Interviewer: A tryptophan ends the target's chain and forms part of the site. The target is a CoA-binding domain-containing protein from Elusimicrobiota, possibly just one domain of it.

Target sequence: MNPKEYSLIAVVGVSDDASKYGHKIFRDLINAGYPVKGVNPKGGFVLGHNLYKSLSEIERKPELVITVVPPAATVLVVEECNKLGIKTVWMQPGSQSPEALEKAGAYGIKTVTACFMVAKDVW

Starting minibinder: MTDEEIREALRDIRSRALKLVEKFADEKLSSETAYYLREYREKLDSPSDDPADVIDDWMDAFYNLMKLAGGGKEYAYAFDALMNELFEIADEE

Modelled complex:
């Protein structure tokens, strides 16, 4: 793994419920030393981090956005990334859709549809 | 999906997951890896009839099995695919 590969990662879909995929991913990225911020429209405080309610609230623009949300929500995340000039979206299993991929392509946003943890050997 | 269709889909996922665990167990594993493999397998082997309970338990098991198999490994990708199928069932509930 290479925690310094990204200057800032935003994880969209972080939950305070430890049984949820978004919580586990957030926890393990923190433990691996990745520079991460968590996003959840409901806000919250998870693993010592205040969650942002949207990507636009994060003062530093994330280099990478990881989605751990249902496919319909991923479409909205891709639209927000376009507005903010974020150029890379990594869609976790269960988070992708043909529509989200099509819009990302139209916006010139690079996409990866895979588990980040496996692909980057985070563990 | 109907309740019965959901249960049938979950039984199919479990069957394939157990076979994958058996193949993984046939590898030369450290004692520690073998111990945790057995622990996570037990979550798949004691099914509830409540889909919501099953889905959460198996999500946890698949995540930890991917972690146990390590990044970039054949088994990690295989458990990842099963986890994606489980997400799809959770969305249709």
């Amino acid at each position: 793994m290479n925690p310094k590969e990204y200057s800032l990662i935003a994880v969209v879909g972080v939950s305070d419920d430890a049984s949820k995929y978004g919580h586990k991913i957030f926890r393990d990225l923190i433990n691996a030393g990745y520079p991460v911020k968590g996003v959840n429209p409901k806000g919250g405080f998870v693993l010592g981090h205040n969650l942002y309610k949207s990507l636009s609230e994060i003062e530093r623009k994330p280099e990478l956005v990881i989605t751990v949300v249902p496919p319909a929500a991923t479409v909205l995340v891709v639209e927000e990334c376009n507005k903010l000039g974020i150029k890379t979206v990594w869609m976790q299993p269960g988070s992708q859709s043909p529509e989200a991929l099509e819009k990302a392509g139209a916006y010139g946003i690079k996409t990866v549809t895979a588990c980040f943890m496996v692909a980057k050997d985070v563990w | 999906m109907t309740d019965e269709e959901i249960r049938e889909a979950l039984r199919d996922i479990r069957s394939r997951a157990l076979k994958l665990v058996e193949k993984f167990a046939d590898e030369k594993l450290s004692s520690e890896t073998a111990y945790y493999l057995r622990e996570y397998r037990e979550k798949l082997d004691s099914p509830s009839d409540d889909p919501a309970d099953v889905i959460d338990d198996w999500m946890d098991a698949f995540y930890n099995l991917m972690k146990l198999a390590g990044g970039g490994k054949e088994y990690a990708y295989a458990f990842d695919a099963l986890m994606n199928e489980l997400f799809e069932i959770a969305d249709e509930e």

How do they meet?

Designer: The binder's third helix lies against that tryptophan, Trp123, and pairs with the target's Lys20, Lys24 and Asp28. Its fourth helix covers Tyr21, Pro93 and Val118. All structures and effects on binding here are computed predictions, not measurements.

Interviewer: Mutations are always in the binder. What does Tyr63→Trp/Asn84→Trp do?

Designer: The calculation strongly disfavors it and finds no reliable binding arrangement. Tyr63 ordinarily rests against the target's Tyr21, Lys24 and Trp123 and hydrogen-bonds to Asp28, while Asn84 bonds to the Gly94 backbone. Tryptophan may be too bulky at either spot.

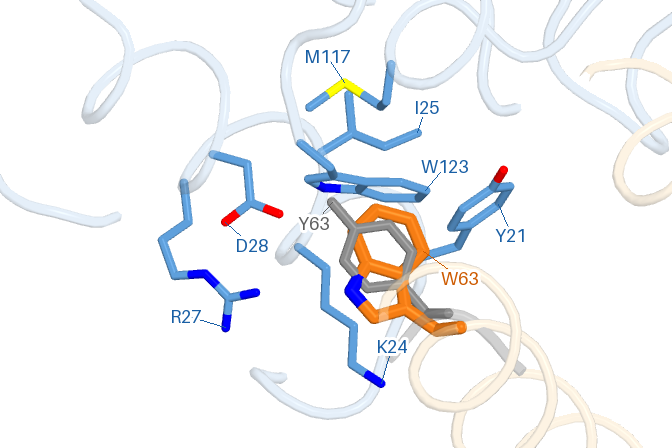
Tyr63→Trp near Tyr21, Lys24 and Trp123, with the old side chain gray, the new one orange and target residues blue. Throughout, dashed lines are the polar contacts of just the one model drawn; the text follows the consensus of the predictions, so the two can differ.

Interviewer: And Asp60→Thr/Met83→Ala, one on each of those helices?

Designer: It is expected to hurt badly, leaving the placement uncertain. Threonine cannot replace Asp60's salt bridge to the target's Lys24. Met83 only grazes Tyr21, so I suspect the lost charge, though the mutations aren't separated.

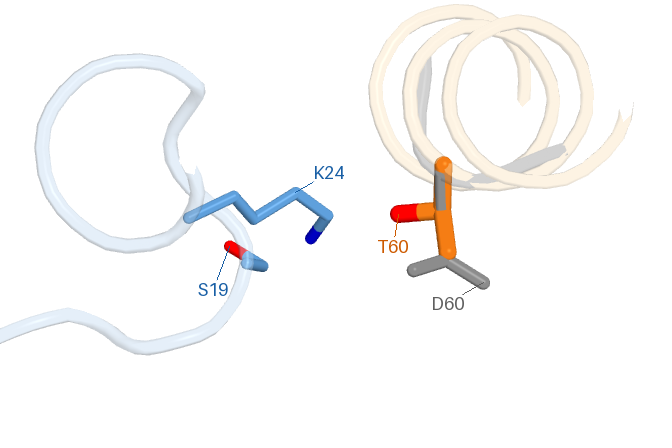
Asp60→Thr overlaid on the earlier pose, beside the target's Ser19 and Lys24.

Interviewer: What about Lys67→Glu/Phe87→His?

Designer: Predicted binding diminishes sharply, with no trustworthy pose. Glutamate would face the target's negative Asp28, formerly Lys67's salt-bridge partner. Histidine puts a more polar ring where Phe87 covers Tyr21, Pro93 and Gly94. Either could be costly.

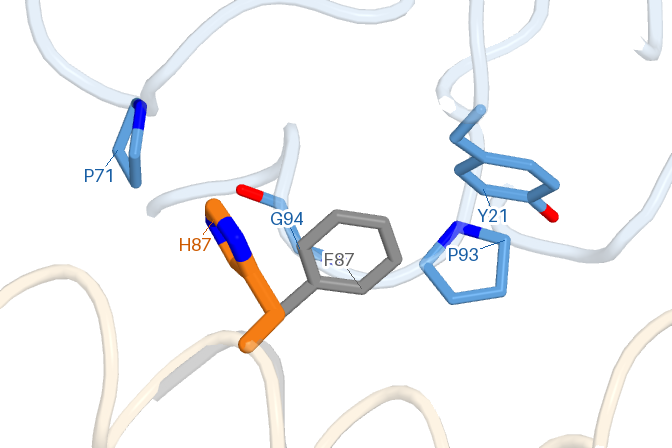
Phe87→His overlaid on the earlier pose, near the target's Tyr21, Pro93 and Gly94.

Interviewer: How does Ala76→Gly/Asp80→Glu fare, in the fourth helix?

Designer: It is heavily disfavored, and the docking becomes unreliable. Glycine removes the methyl group that meets the target's Val118 and tends to loosen helices. Glutamate lengthens a side chain that only brushes Pro93 and Cys115, perhaps crowding them.

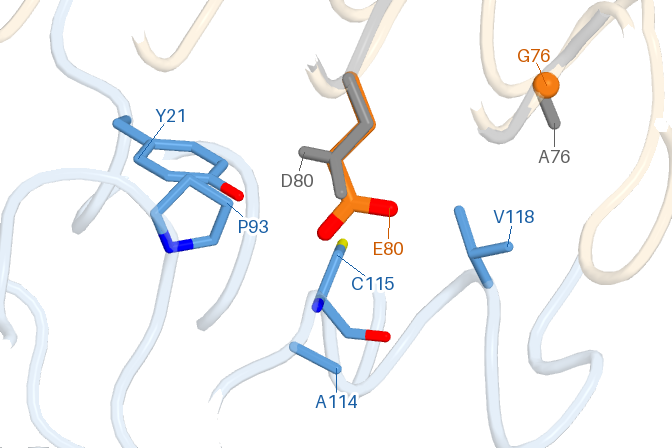
Ala76→Gly/Asp80→Glu overlaid on the earlier pose, near the target's Pro93, Cys115 and Val118.

Interviewer: And Met83→Phe/Asp91→Asn, further along?

Designer: That is expected to hurt. Phe83 sits more fully against the target's Tyr21, but the binder's Phe87 loses Pro93, and position 91 merely trades a faint touch on Pro71 for one on Pro70. One ring's gain may come at its neighbor's expense.

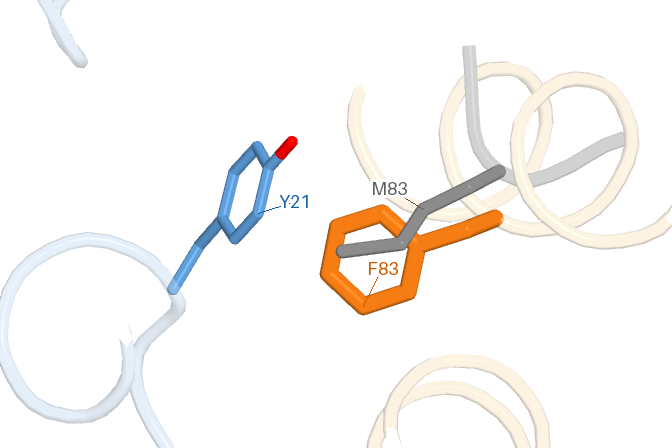
Met83→Phe beside the target's Tyr21.

Interviewer: What happens with Gly72→Met/Asn84→Asp?

Designer: The calculation disfavors it strongly and settles on no dependable pose. Gly72, in the loop between the helices, normally makes a backbone hydrogen bond with the target's Val118. At 84, aspartate lacks the amide that can donate a hydrogen bond to Gly94.

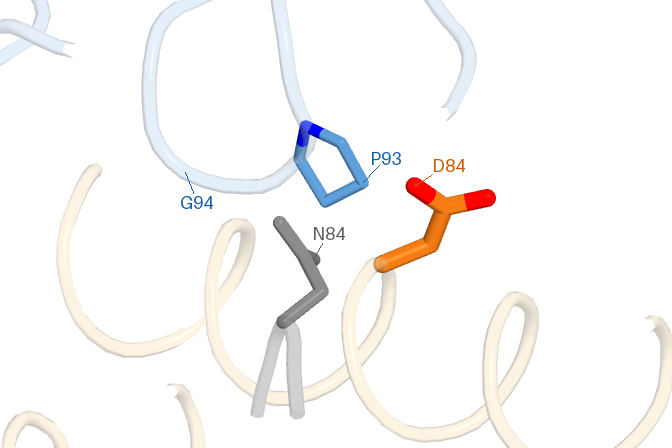
Asn84→Asp beside the target's Pro93 and Gly94.

Interviewer: And Gly72→Met/Phe87→Leu?

Designer: Predicted binding is essentially unchanged. Met72 lets go of the target's Val118, and Leu87 keeps only Tyr21, while the binder's Lys73 gains a salt bridge to Asp121. Since Met72 is tolerated here, Asn84→Asp looks the likelier problem in the previous mutant.

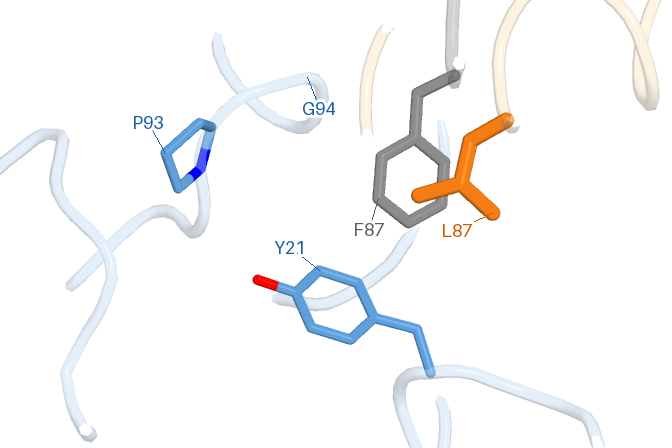
Phe87→Leu near the target's Tyr21, Pro93 and Gly94.

Interviewer: What comes of Asp60→Asn/Asp80→Arg?

Designer: A large predicted loss of binding, without a credible pose. Asparagine keeps Asp60's shape but not the charge that pairs with the target's Lys24. Arginine adds length and positive charge near Pro93 and Cys115. The starting sequence remains the best design so far.

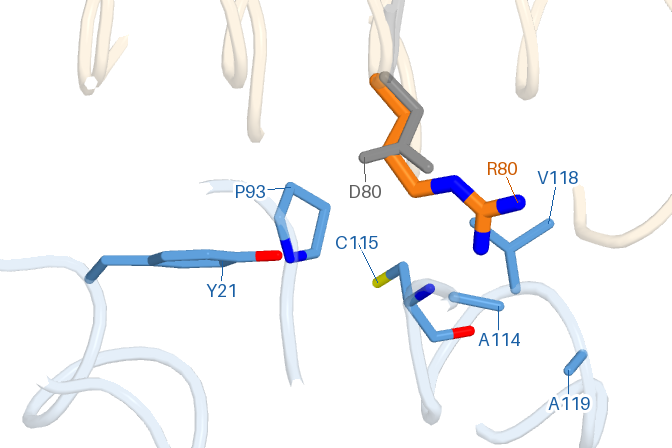
Asp80→Arg overlaid on the earlier pose, near the target's Pro93, Cys115 and Val118.

Interviewer: How about Met59→Glu/Asp91→Tyr, in the third and fourth helices?

Designer: It is predicted to boost binding and becomes the best design so far. Met59 has no stable partner, whereas Glu59 hydrogen-bonds to the target's Tyr21 backbone. Asp91 hardly reaches Pro71, but Tyr91 lies across Pro70, Pro71 and Gly94, a surface suited to a flat ring. Both could contribute.

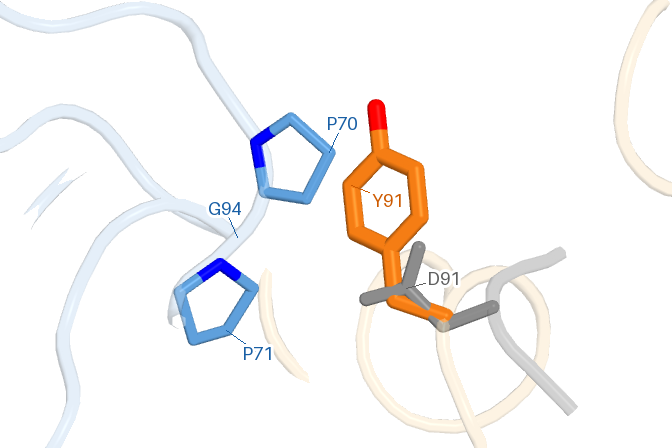
Asp91→Tyr against the target's Pro70, Pro71 and Gly94.

Interviewer: On that background, what does Gly70→Ser/Phe87→Met do?

Designer: The calculation favors it, so both mutations carry forward. Gly70, ending the third helix, only skims the target's Asp121, while serine rests on Trp123. Met87 keeps Tyr21 but gives up Pro93 and Gly94. The binder's Glu59, Asp60 and Tyr91 gain packing, so flexible methionine may let the helices settle closer.

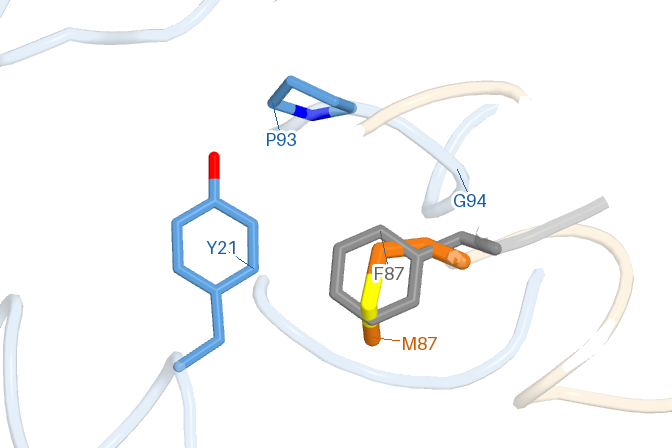
Phe87→Met near the target's Tyr21, Pro93 and Gly94.

Interviewer: And Val54→Ile/Ala76→Val?

Designer: This is expected to help, making it the best design so far. Position 54 stays off the target, while Val76 offers Val118 more hydrophobic surface than alanine does. The binder's Glu59 gains a salt bridge to Lys20 and its Asn64 bonds to Lys24, although Asp80 and Asn84 lose hydrogen bonds to the target's backbone.

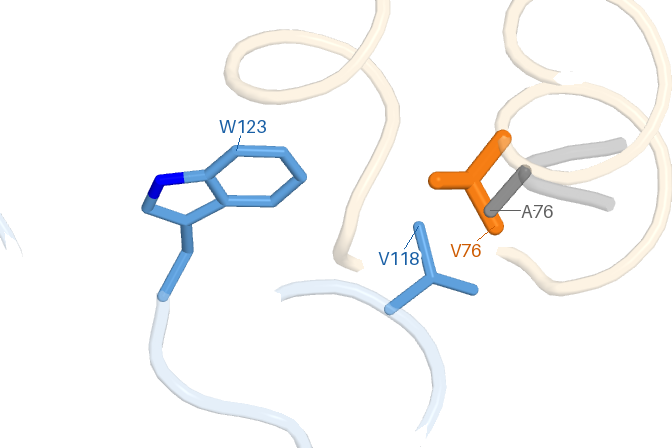
Ala76→Val near the target's Val118 and Trp123.

Interviewer: What of Arg7→Trp/Ala90→Lys, in the first and fourth helices?

Designer: The calculation is about neutral, so neither is kept. Position 7 stays clear of the target. Lys90 brings a like charge near the target's Lys20, and the binder's Glu59 loses its salt bridge there, apparently at little overall cost.

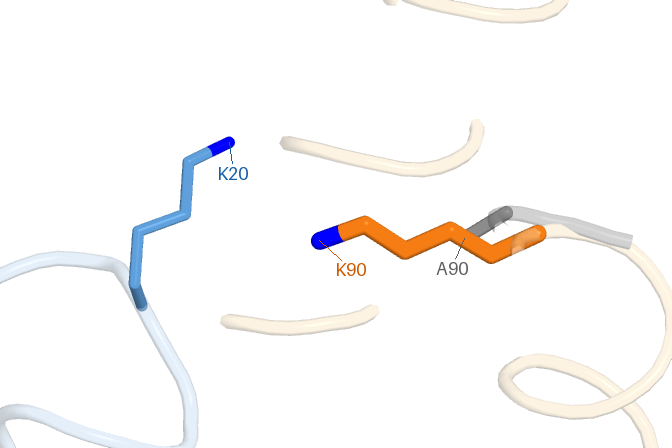
Ala90→Lys near the target's Lys20.

Interviewer: And Ala34→Leu/Ala52→Lys, in the second and third?

Designer: No real change in binding is expected, and the best design so far stands. Neither position has a lasting contact with the target before or after, which probably explains the indifference.

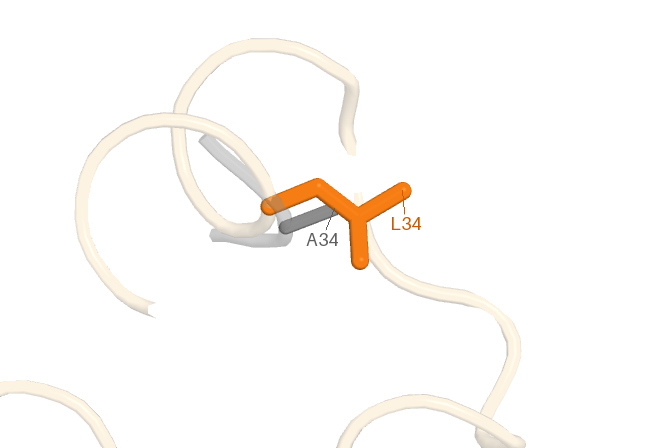
Ala34→Leu, with no target residue close enough to draw.

Interviewer: How does Asn64→Tyr/Asn84→Gly turn out?

Designer: It is predicted to diminish binding greatly, and the binder docks differently. Tyr64 loses asparagine's hydrogen bond to the target's Lys24. Gly84 has no side chain to rest on Pro93 and just skirts Pro71 and Gly94. The asparagines may help hold the helices in place.

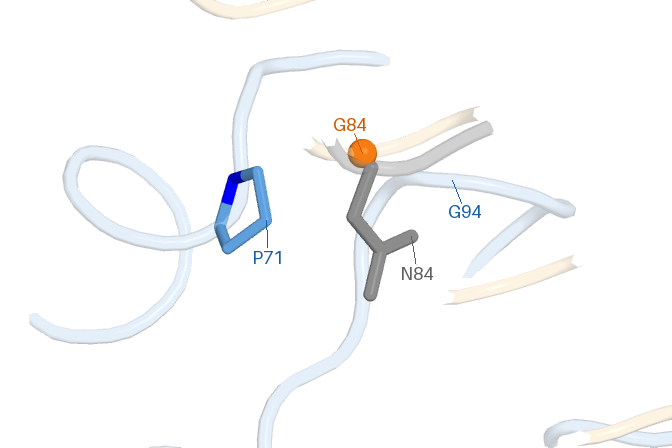
Asn84→Gly near the target's Pro71 and Gly94, with the old binder overlaid on the new pose.

Interviewer: What about Asp60→Glu/Lys67→Met, both in the third helix?

Designer: It is strongly disfavored. Glu60 keeps the charge yet scarcely reaches the target's Lys24, suggesting that geometry matters too. Met67 still lies on Trp123 and avoids lysine's repulsion from Arg27, but cannot pair with Asp28. Farther off, the binder's Tyr91 loses its backbone bonds to Val68 and Val69.

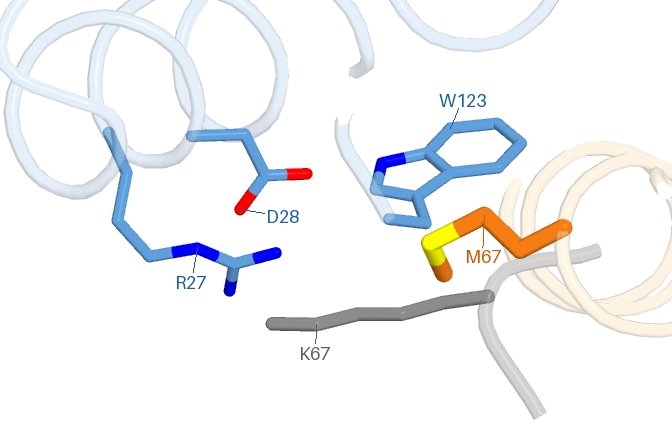
Lys67→Met near the target's Arg27, Asp28 and Trp123.

Interviewer: And Tyr63→Trp/Asp80→Glu?

Designer: Expect it to hurt severely; no convincing pose emerges. Tryptophan lacks the hydroxyl that suits Tyr63 to bonding with the target's Asp28 and Trp123. Asp80 now nestles against Val118, where glutamate may not fit. Each mutation appears in an earlier disfavored pair, but never alone.

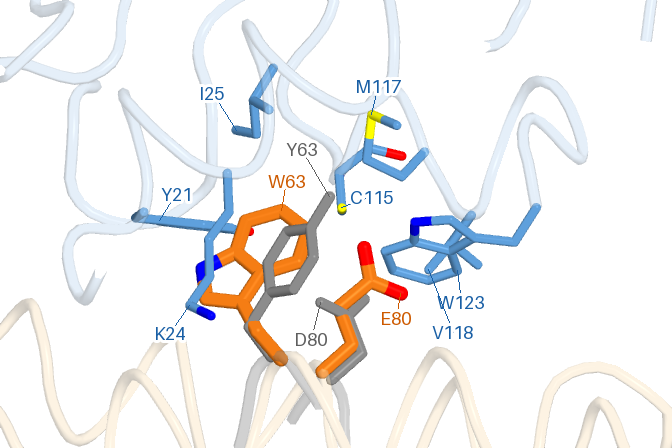
Tyr63→Trp/Asp80→Glu overlaid on the earlier pose, near the target's Tyr21, Lys24, Val118 and Trp123.

Interviewer: What does Asp53→Glu/Val76→Ala do?

Designer: It is predicted to diminish binding. Position 53 makes no stable contact, and Ala76 still meets the target's Val118. The binder's Asp80 and Asn84 regain their backbone bonds, but Glu59 loses its bridge to Lys20 and Asn64 its bond to Lys24. That reverses the shifts seen when Val76 arrives, suggesting valine influences how the whole binder sits.

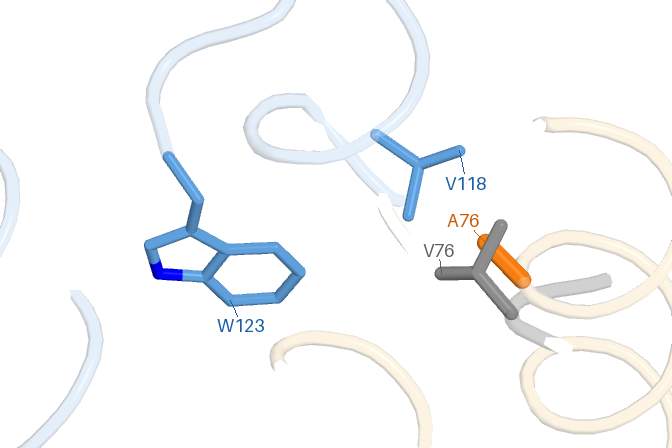
Val76→Ala near the target's Val118 and Trp123.

Interviewer: How about Asp56→Pro/Asp60→Ser?

Designer: The calculation disfavors it. The salt bridges these aspartates make to the target's Lys20 and Lys24 vanish, though Ser60 still touches Ser19. Proline may also distort the third helix.

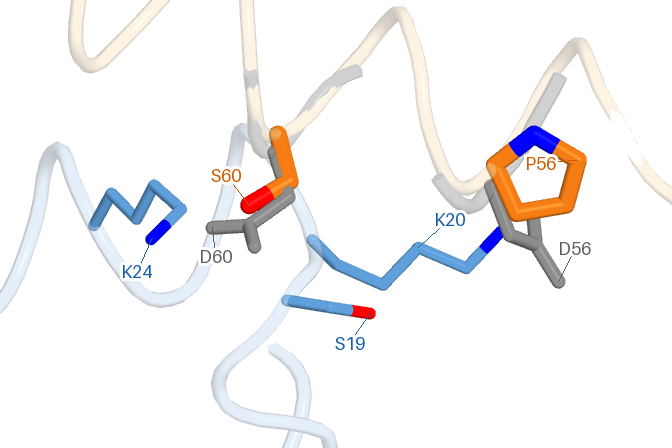
Asp56→Pro/Asp60→Ser near the target's Ser19, Lys20 and Lys24.

Interviewer: And Asn64→Gln/Lys67→Arg?

Designer: It is expected to hurt, conservative as it looks. The longer Gln64 loses the hydrogen bond to the target's Lys24. Arg67 keeps lysine's contacts with Asp28 and Trp123 and its proximity to Arg27, so the contacts point more toward position 64, without proving it.

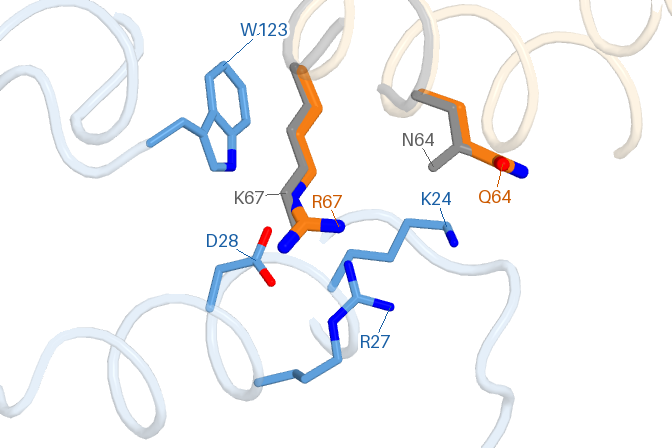
Asn64→Gln/Lys67→Arg near the target's Lys24, Arg27, Asp28 and Trp123.

Interviewer: Which design comes out best overall?

Designer: The one carrying Val54→Ile/Met59→Glu/Gly70→Ser/Ala76→Val/Phe87→Met/Asp91→Tyr. The calculation strongly favors it over the start, and its interface is confidently predicted.

Final sequence: MTDEEIREALRDIRSRALKLVEKFADEKLSSETAYYLREYREKLDSPSDDPADIIDDWEDAFYNLMKLASGGKEYVYAFDALMNELMEIAYEE

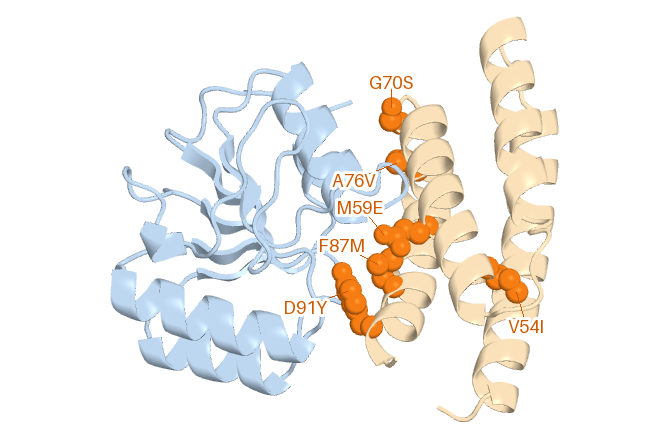
The final complex, with the target pale blue, the binder pale orange and side chains that differ from the start as orange spheres.

Interviewer: So what does this target want from a binder?

Designer: On the third helix, the predictions favor acids and a short amide facing the target's lysines: Asp56 and Glu59 for Lys20, Asp60 and Asn64 for Lys24. They favor Tyr63 between Tyr21 and Trp123, a positive Lys67 for Asp28, and Met66 and Ser70 against Trp123.

On the fourth helix, they favor Val76, Tyr77 and a short Asp80 around the target's Val118, methionines at 83 and 87 on Tyr21, and Asn84 on Pro93. Tyr91 supplies a ring for Pro70 and Pro71 and hydrogen bonds to the Val68 and Val69 backbone.

Because mutations come in pairs, individual blame is tentative. Still, the predictions argue against replacing Asp60 or Asn84, enlarging Tyr63, Asn64 or Asp80, shrinking position 76, or removing the positive charge at 67.